Biochemist: Our target is a putative kinase from Actinomycetes, possibly one domain of a longer protein, and the starting binder is a nanobody. Residues are numbered sequentially along each chain.
Target sequence: MTRLLITRGLPASGKTTFARTLQPHVVRVNRDDLRRMLHGRRLYTDRAEAEVSLAQRAAVDALLGRGVSVIVDDTNLRDDAVRRWAATAARHGAGFEVHDFTDVPLEECIRRDAGRDEDDRVGADGIRRMHALYLAGPADGPGV
Starting nanobody: EVQLVESGGGLVQAGGSLRLSCVASGIDLGKDVNAWYRQPPGNERDWVATINAEKTGYADSVKGRFTVSRDNAKNTLYLQMNSLEPEDTATYYCWDLPEMIWGQGTLVTVSS

Predicted starting complex, target first:
Amino acid sequence: MTRLLITRGLPASGKTTFARTLQPHVVRVNRDDLRRMLHGRRLYTDRAEAEVSLAQRAAVDALLGRGVSVIVDDTNLRDDAVRRWAATAARHGAGFEVHDFTDVPLEECIRRDAGRDEDDRVGADGIRRMHALYLAGPADGPGV
Amino acid sequence: EVQLVESGGGLVQAGGSLRLSCVASGIDLGKDVNAWYRQPPGNERDWVATINAEKTGYADSVKGRFTVSRDNAKNTLYLQMNSLEPEDTATYYCWDLPEMIWGQGTLVTVSS
Repeated sequence: MTRLLITRGLPASGKTTFARTLQPHVVRVNRDDLRRMLHGRRLYTDRAEAEVSLAQRAAVDALLGRGVSVIVDDTNLRDDAVRRWAATAARHGAGFEVHDFTDVPLEECIRRDAGRDEDDRVGADGIRRMHALYLAGPADGPGV
Repeated sequence: EVQLVESGGGLVQAGGSLRLSCVASGIDLGKDVNAWYRQPPGNERDWVATINAEKTGYADSVKGRFTVSRDNAKNTLYLQMNSLEPEDTATYYCWDLPEMIWGQGTLVTVSS
């Protein structure tokens, strides 16, 4: 059965370690590797990110269309990310699973990131920003 | 029918050891990817360890303490757990990638 798997979690939460254990049986697609491959370094401009997203979607669609199982090894923290990948899997008749790493504590992710090679490091401020945007609980008015 | 059945869970004191087993029937474990996951009380299911034909891999929290293995003759996946800590308390599940199936789980409780 063809599958689309995705990871979900902060940088340095263990997503890539997990995703690599599925290779070569599951093909890994990762935005940071695409950023480096397409542009020579991690650019974060709107145009560069659009090009990365285009390449990512094309790769995943083509692989699933040929019966190849794929893991999308990214943060996938936006509310619509899970829905969009689930729809992609459905278009190809593929199974869909989310492998969730959001239970890894924020400070642990920051600590692990600090120990990573400089080329892979995101930085504490970036990780805190992602946590605040996507994981810090509901923004339901006065109760914040 | 296709099923995975975990066993070997129980109550153990911190610093102790357990070996979990996952016996498969209706499928052959030795051909692709298998993994152990755990679900701590009140939390999501977390990846623990993976074995495939070429390699093993471990979550950072268990590396050096846990060992995954497969015995193809017995169609059984194992998780050897050493130096157990209270945070290892969870229901442990085995997983088969080709069939996308989970076992029923076996509870491990590590007391301080």
How does the starting design sit?

Structural biologist: Every verdict on binding here comes from computed scoring of the interface, and the structures are modelled too; nothing has been measured. In the model, the binder's CDR3 lies along target strands: its Trp95 packs on Glu97 and His99 and hydrogen-bonds to Glu97, while Leu97 and Met100 pack around Arg3. CDR1 and CDR2 cover a helix and the loop after it, from Arg20 to His25. The framework contributes too: binder Trp47 packs on Thr17, Phe18, Thr21 and Phe101, and Asp60 forms a salt bridge with Arg112.

Biochemist: The first edit is V33I, in CDR1. What does one extra carbon do?

Structural biologist: It is predicted to be neutral, so the starting design stays the running best. Val33 packs on the target's Leu22 and His25, and Ile33 touches the same pair. Both side chains are greasy and similar in shape, which probably explains the small effect.

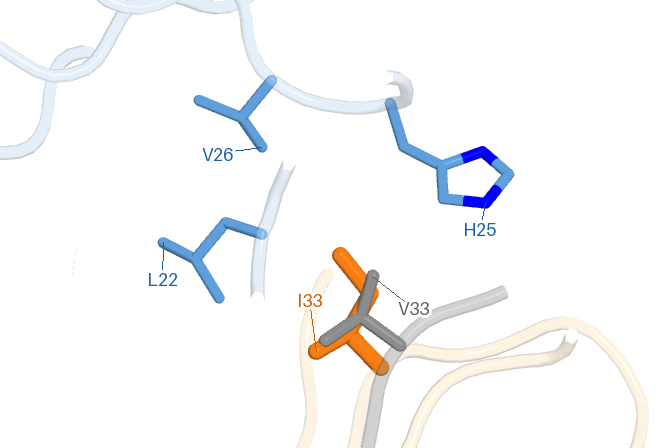
V33I in close-up, with the old side chain gray, the new one orange and target residues Leu22, His25 and Val26 blue. The close-ups each come from a single predicted structure, whose polar contacts are dashed; the text follows the consensus of the predictions, so the two can differ.

Biochemist: Next, V33L/L97H pairs a CDR1 edit with one in CDR3. How does it fare?

Structural biologist: The modelled interface deteriorates badly, and the pair is dropped. Leu97 had packed on target Arg3 and Val26, with its backbone hydrogen-bonded to Arg3. The variant can't be placed reliably, so there are no new contacts to compare. Histidine is more polar than leucine and may suit that greasy contact less well, but the two edits came together and neither can be blamed alone.

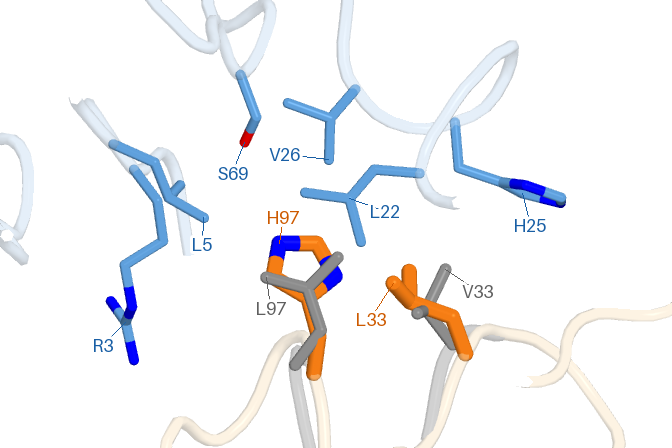
V33L/L97H in close-up, with target residues Arg3, Leu5, Leu22, His25, Val26 and Ser69.

Biochemist: Now M100F, also in CDR3. Does an aromatic ring suit that position?

Structural biologist: It is predicted to be strongly deleterious, so the start remains the running best. Met100 packs on the target's Arg3 and Gly95. Phenylalanine is also hydrophobic, so greasiness alone isn't enough; its rigid ring may fit less well than methionine's flexible chain. The model gives no dependable position for Phe100.

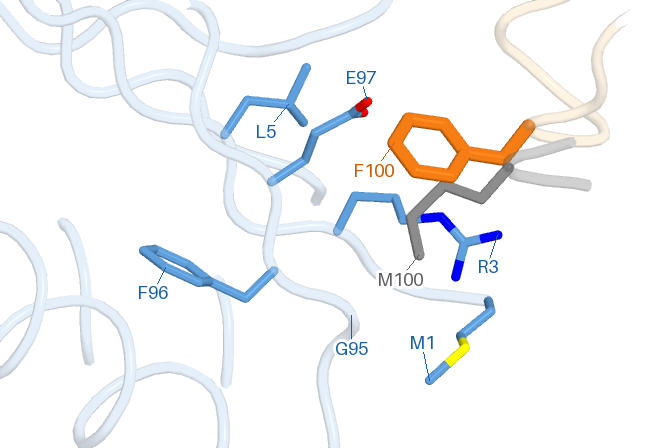
M100F in close-up, with target residues Met1, Arg3, Leu5, Gly95, Phe96 and Glu97.

Biochemist: W95Y keeps an aromatic ring in CDR3 but makes it smaller. What happens?

Structural biologist: A large predicted loss, and the edit isn't kept. Trp95 packs on target Glu97 and His99 and hydrogen-bonds to Glu97. Tyrosine is aromatic and can hydrogen-bond too, so the likely shortfall is tryptophan's larger surface. That is an inference, as the docked position of the variant is uncertain.

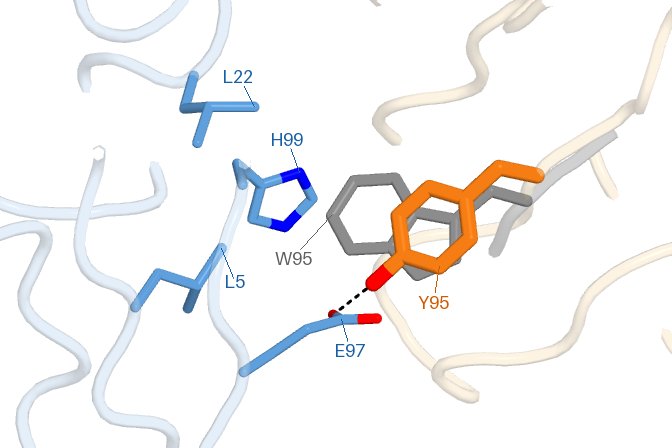
W95Y in close-up, with target residues Leu5, Leu22, Glu97 and His99.

Biochemist: In CDR1, D32Y swaps a small acid for a large aromatic. Is His25 a good partner for it?

Structural biologist: Not according to the prediction: the edit is strongly deleterious, and the running best is unchanged. Asp32 packs on the target's His25. Tyrosine removes the negative charge and adds bulk, either of which could hurt, but without a trustworthy pose the contacts can't say which.

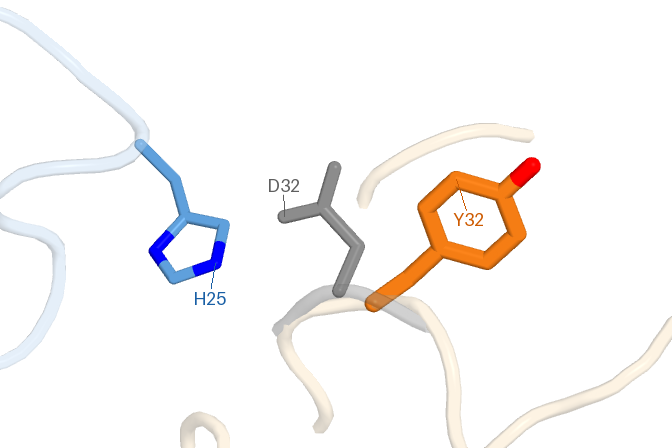
D32Y laid onto the earlier design's pose, with target residue His25.

Biochemist: N52D/P98I changes CDR2 and CDR3 together. What is the outcome?

Structural biologist: The modelled interface deteriorates sharply, so both edits are set aside. Asn52's side chain hydrogen-bonds to the target backbone at Thr21 and Gln23 and packs on His25; Pro98 offers a backbone hydrogen bond to Arg3. Aspartate brings a negative charge in place of a neutral amide, which may disturb the first set of bonds. Still, the share owed to each edit is unknown, and the variant's own contacts are unresolved.

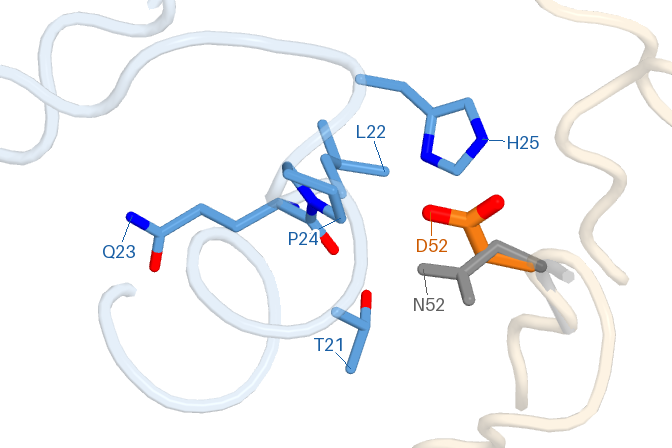
N52D laid onto the earlier design's pose, with target residues Thr21, Leu22, Gln23, Pro24 and His25.

Biochemist: W95M/E99Q returns to CDR3, with a flexible side chain at 95 and a neutral one at 99.

Structural biologist: It is predicted to be strongly deleterious, and the start carries on. Methionine can't replace tryptophan's aromatic surface or its side-chain hydrogen bond to target Glu97, a plausible cause. Glu99 makes only slight contact with Arg3 at this stage. The edits aren't separated, though, and the model settles on no clear arrangement.

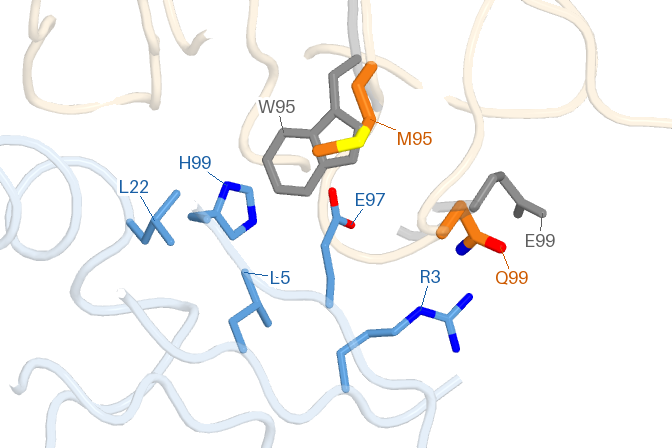
W95M/E99Q in close-up, with target residues Arg3, Leu5, Leu22, Glu97 and His99.

Biochemist: D32N/M100F combines a near-isosteric CDR1 edit with the phenylalanine seen earlier. Does the combination change the picture?

Structural biologist: No, the predicted loss is again large, and nothing is carried forward. M100F was just as harmful by itself, so it could account for this result. Asn32 removes the charge of Asp32 beside target His25, but its own effect can't be read from this pair.

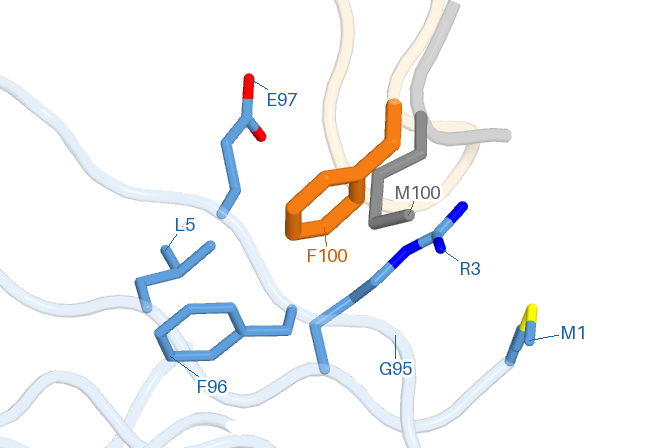
M100F from the D32N/M100F pair in close-up, with target residues Met1, Arg3, Leu5, Gly95, Phe96 and Glu97.

Biochemist: K55W, in CDR2, trades a charged chain for a broad aromatic. How does that go?

Structural biologist: The modelled interface is much worse, so Lys55 stays. Its side chain hydrogen-bonds to the target backbone at Arg20 and packs on Thr21. Tryptophan lacks the charged amine and is far bulkier, which probably upsets this arrangement. The replacement contacts can't be read with confidence.

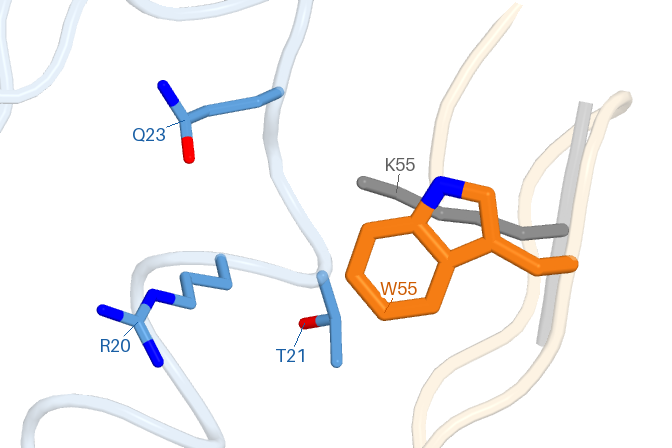
K55W in close-up, with target residues Arg20, Thr21 and Gln23.

Biochemist: G57T adds a small side chain in CDR2. Is there room near Thr21?

Structural biologist: The edit is predicted to be strongly deleterious, and the running best is still the starting design. Gly57 only grazes the target's Thr21. Any side chain adds bulk there, a possible reason for the loss, though no settled pose shows a clash.

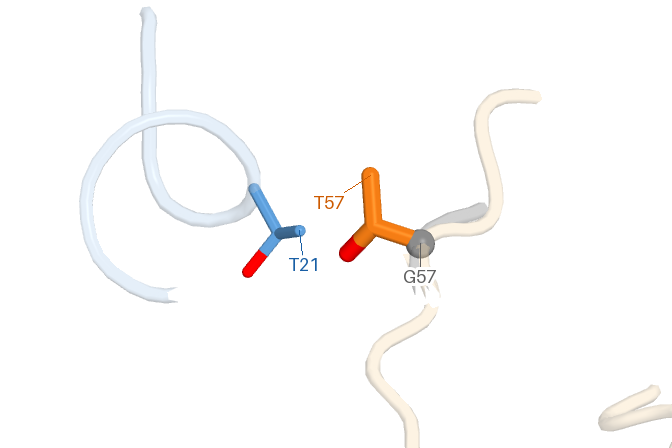
G57T laid onto the earlier design's pose, with target residue Thr21.

Biochemist: L97F puts a larger hydrophobic residue in CDR3. What does it do?

Structural biologist: It is predicted to be beneficial and becomes the running best. Leu97 packed on target Arg3 and Val26; Phe97 keeps both and adds Leu5 and Ser69. Its wider aromatic surface probably helps. The backbone hydrogen bond to Arg3 from position 97 disappears, but Glu99's backbone now makes one. Trp95 also gains Leu22, while Tyr37 loses its packing on His99.

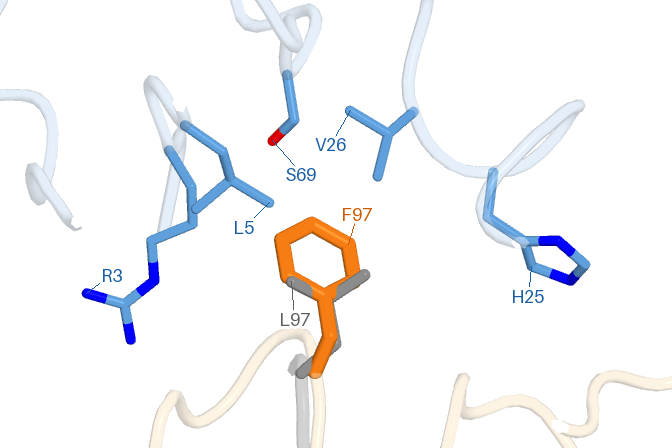
L97F in close-up, with target residues Arg3, Leu5, His25, Val26 and Ser69.

Biochemist: On that Phe97 design, V33I/E99Y revisits CDR1 and changes CDR3. What is predicted?

Structural biologist: The modelled interface improves, and both edits are carried forward. Val33 had been touching only target His25; Ile33 reaches Leu22 as well. Tyr99 gives up Glu99's backbone hydrogen bond to Arg3 but packs on Met1, as Pro98 now does. V33I was neutral on the starting design, so the extra hydrophobic contact from Tyr99 may matter more, but the background has changed and E99Y hasn't been tried alone.

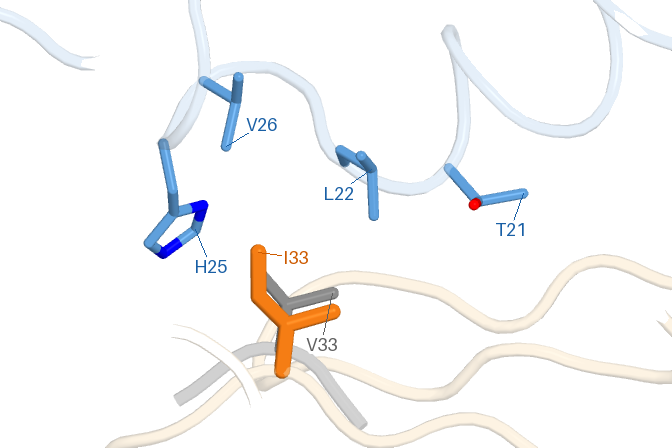
V33I from the V33I/E99Y pair in close-up, with target residues Thr21, Leu22, His25 and Val26.

Biochemist: M100L comes next, a branched side chain for a straight one. Better, worse or the same?

Structural biologist: Better: it is predicted to be beneficial, and Leu100 joins the running best. Met100 packed on the target's Arg3, Gly95, Phe96 and Glu97. Leu100 keeps Arg3 and Glu97, gives up Gly95 and Phe96, and picks up Leu5, while Phe97 regains Ser69. That exchange doesn't clearly explain the gain; a compact greasy residue against Leu5 may help.

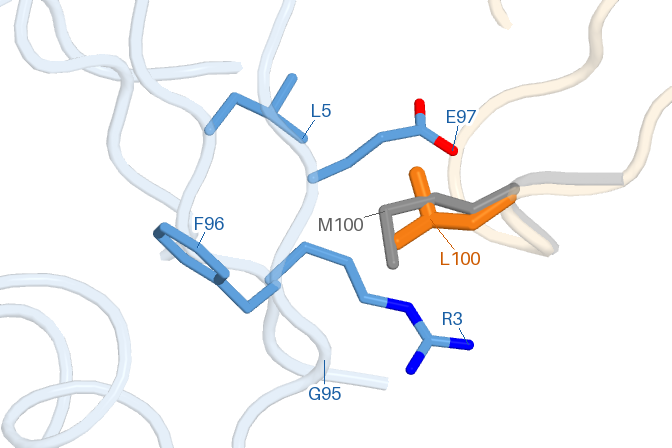
M100L in close-up, with target residues Arg3, Leu5, Gly95, Phe96 and Glu97.

Biochemist: G57N tests CDR2 again, this time with a polar side chain.

Structural biologist: It is predicted to be strongly deleterious, so Gly57 is retained. Asn57 does pack on target Thr21, but its neighbors suffer: Asn52 loses His25, Glu54 loses Pro24, and Lys55 loses its hydrogen bond to the Gln23 backbone. The added bulk probably shifts the loop. A new backbone hydrogen bond from Tyr99 to Arg3 doesn't compensate.

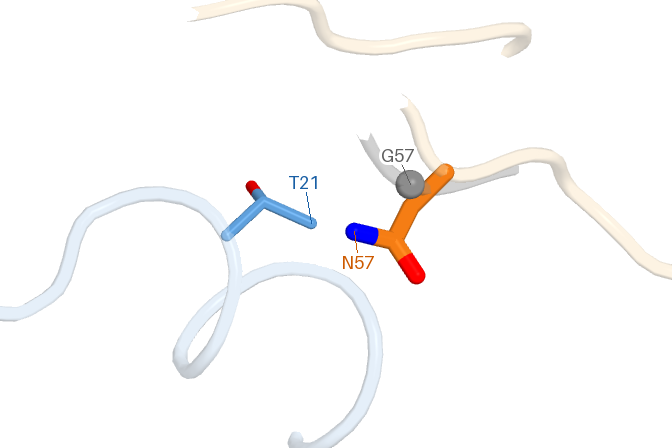
G57N in close-up, with target residue Thr21.

Biochemist: P98E places an acid in CDR3, near Met1 and Arg3. Does the charge help?

Structural biologist: The prediction is deleterious, though less severely, and Pro98 remains. Glu98 keeps the backbone hydrogen bond to target Arg3, and its side chain gains one to the Met1 backbone. Against that, packing on Met1 is lost by both 98 and Tyr99, Leu100 lets go of Leu5, and Asn52 lets go of His25. Swapping greasy contact for a polar one is the likely cost.

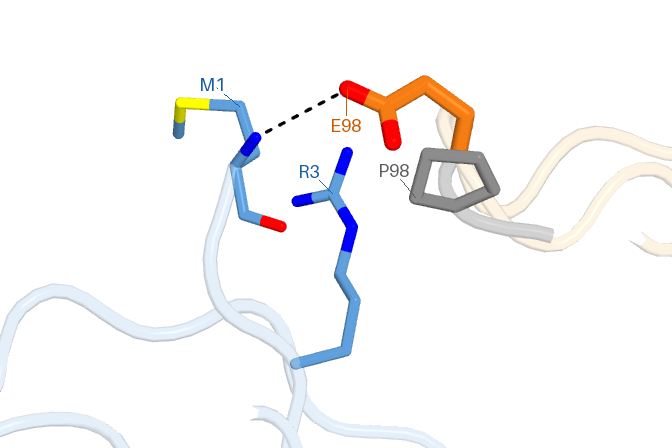
P98E in close-up, with target residues Met1 and Arg3.

Biochemist: L100Y tries an aromatic with a hydroxyl at the CDR3 position now held by leucine.

Structural biologist: A severe predicted loss, so Leu100 stays in the running best. Leu100 packs on target Arg3, Leu5 and Glu97. Tyrosine is larger and more polar, and M100F also failed, so a bulky ring seems poorly suited here. The variant's placement is too uncertain to show why.

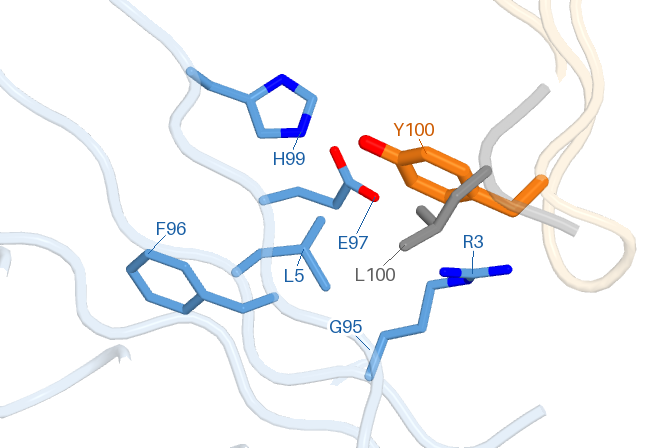
L100Y in close-up, with target residues Arg3, Leu5, Gly95, Phe96, Glu97 and His99.

Biochemist: And G57Y, a large aromatic in CDR2?

Structural biologist: It is predicted to be deleterious, and the running best stands. Tyr57 packs on target Thr21, and other gains appear: Tyr37 on Phe18, Trp102 on His99, and Asn52 to the Gln23 backbone. Yet Asn52 loses His25, Glu54 loses Pro24, and Lys55 loses its hydrogen bond to the Arg20 backbone. Bulk at 57 again seems to disturb its neighbors.

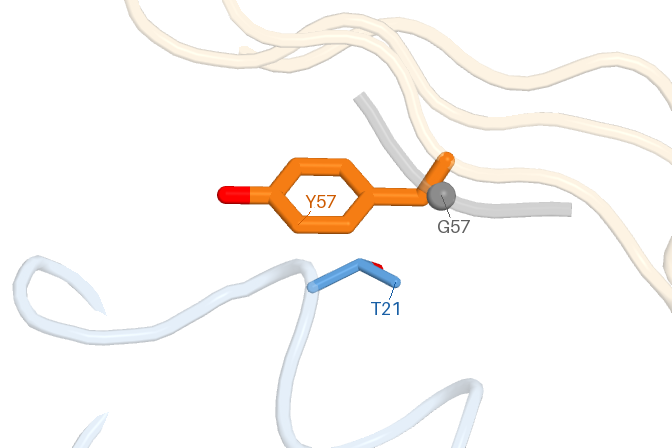
G57Y in close-up, with target residue Thr21.

Biochemist: Which design is best overall, then?

Structural biologist: The one carrying V33I, L97F, E99Y and M100L, whose modelled interface is far better than the start's.
Best design: EVQLVESGGGLVQAGGSLRLSCVASGIDLGKDINAWYRQPPGNERDWVATINAEKTGYADSVKGRFTVSRDNAKNTLYLQMNSLEPEDTATYYCWDFPYLIWGQGTLVTVSS

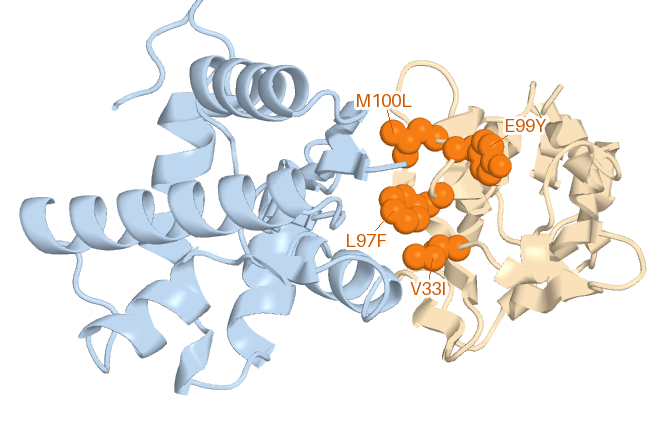
The whole final complex, with the target pale blue, the binder pale orange and the side chains that differ from the start as orange spheres.

Biochemist: What does this target want from a binder?

Structural biologist: The predictions favor a hydrophobic CDR3 against the target's Met1, Arg3 and Leu5. They favor tryptophan at 95, beside Glu97 and His99, and phenylalanine at 97. At 100 they favor leucine, with methionine next and aromatic rings avoided. Proline at 98 is preferred to glutamate; tyrosine at 99 looks useful, though it was tested only alongside V33I. At 33, valine or isoleucine serves against Leu22 and His25.

In CDR2, they favor keeping Lys55 for its bonds to the target backbone and glycine at 57, where threonine, asparagine and tyrosine all lose. Asn52 makes similar backbone bonds, but its only replacement came with P98I, so its importance is less certain. Asp32 is better left than changed to tyrosine. The framework contacts from Trp47 and Asp60 look worth preserving, though no edit tests them. Binder Asp46 sits near the target's Asp103, a like-charge pairing that also remains untested.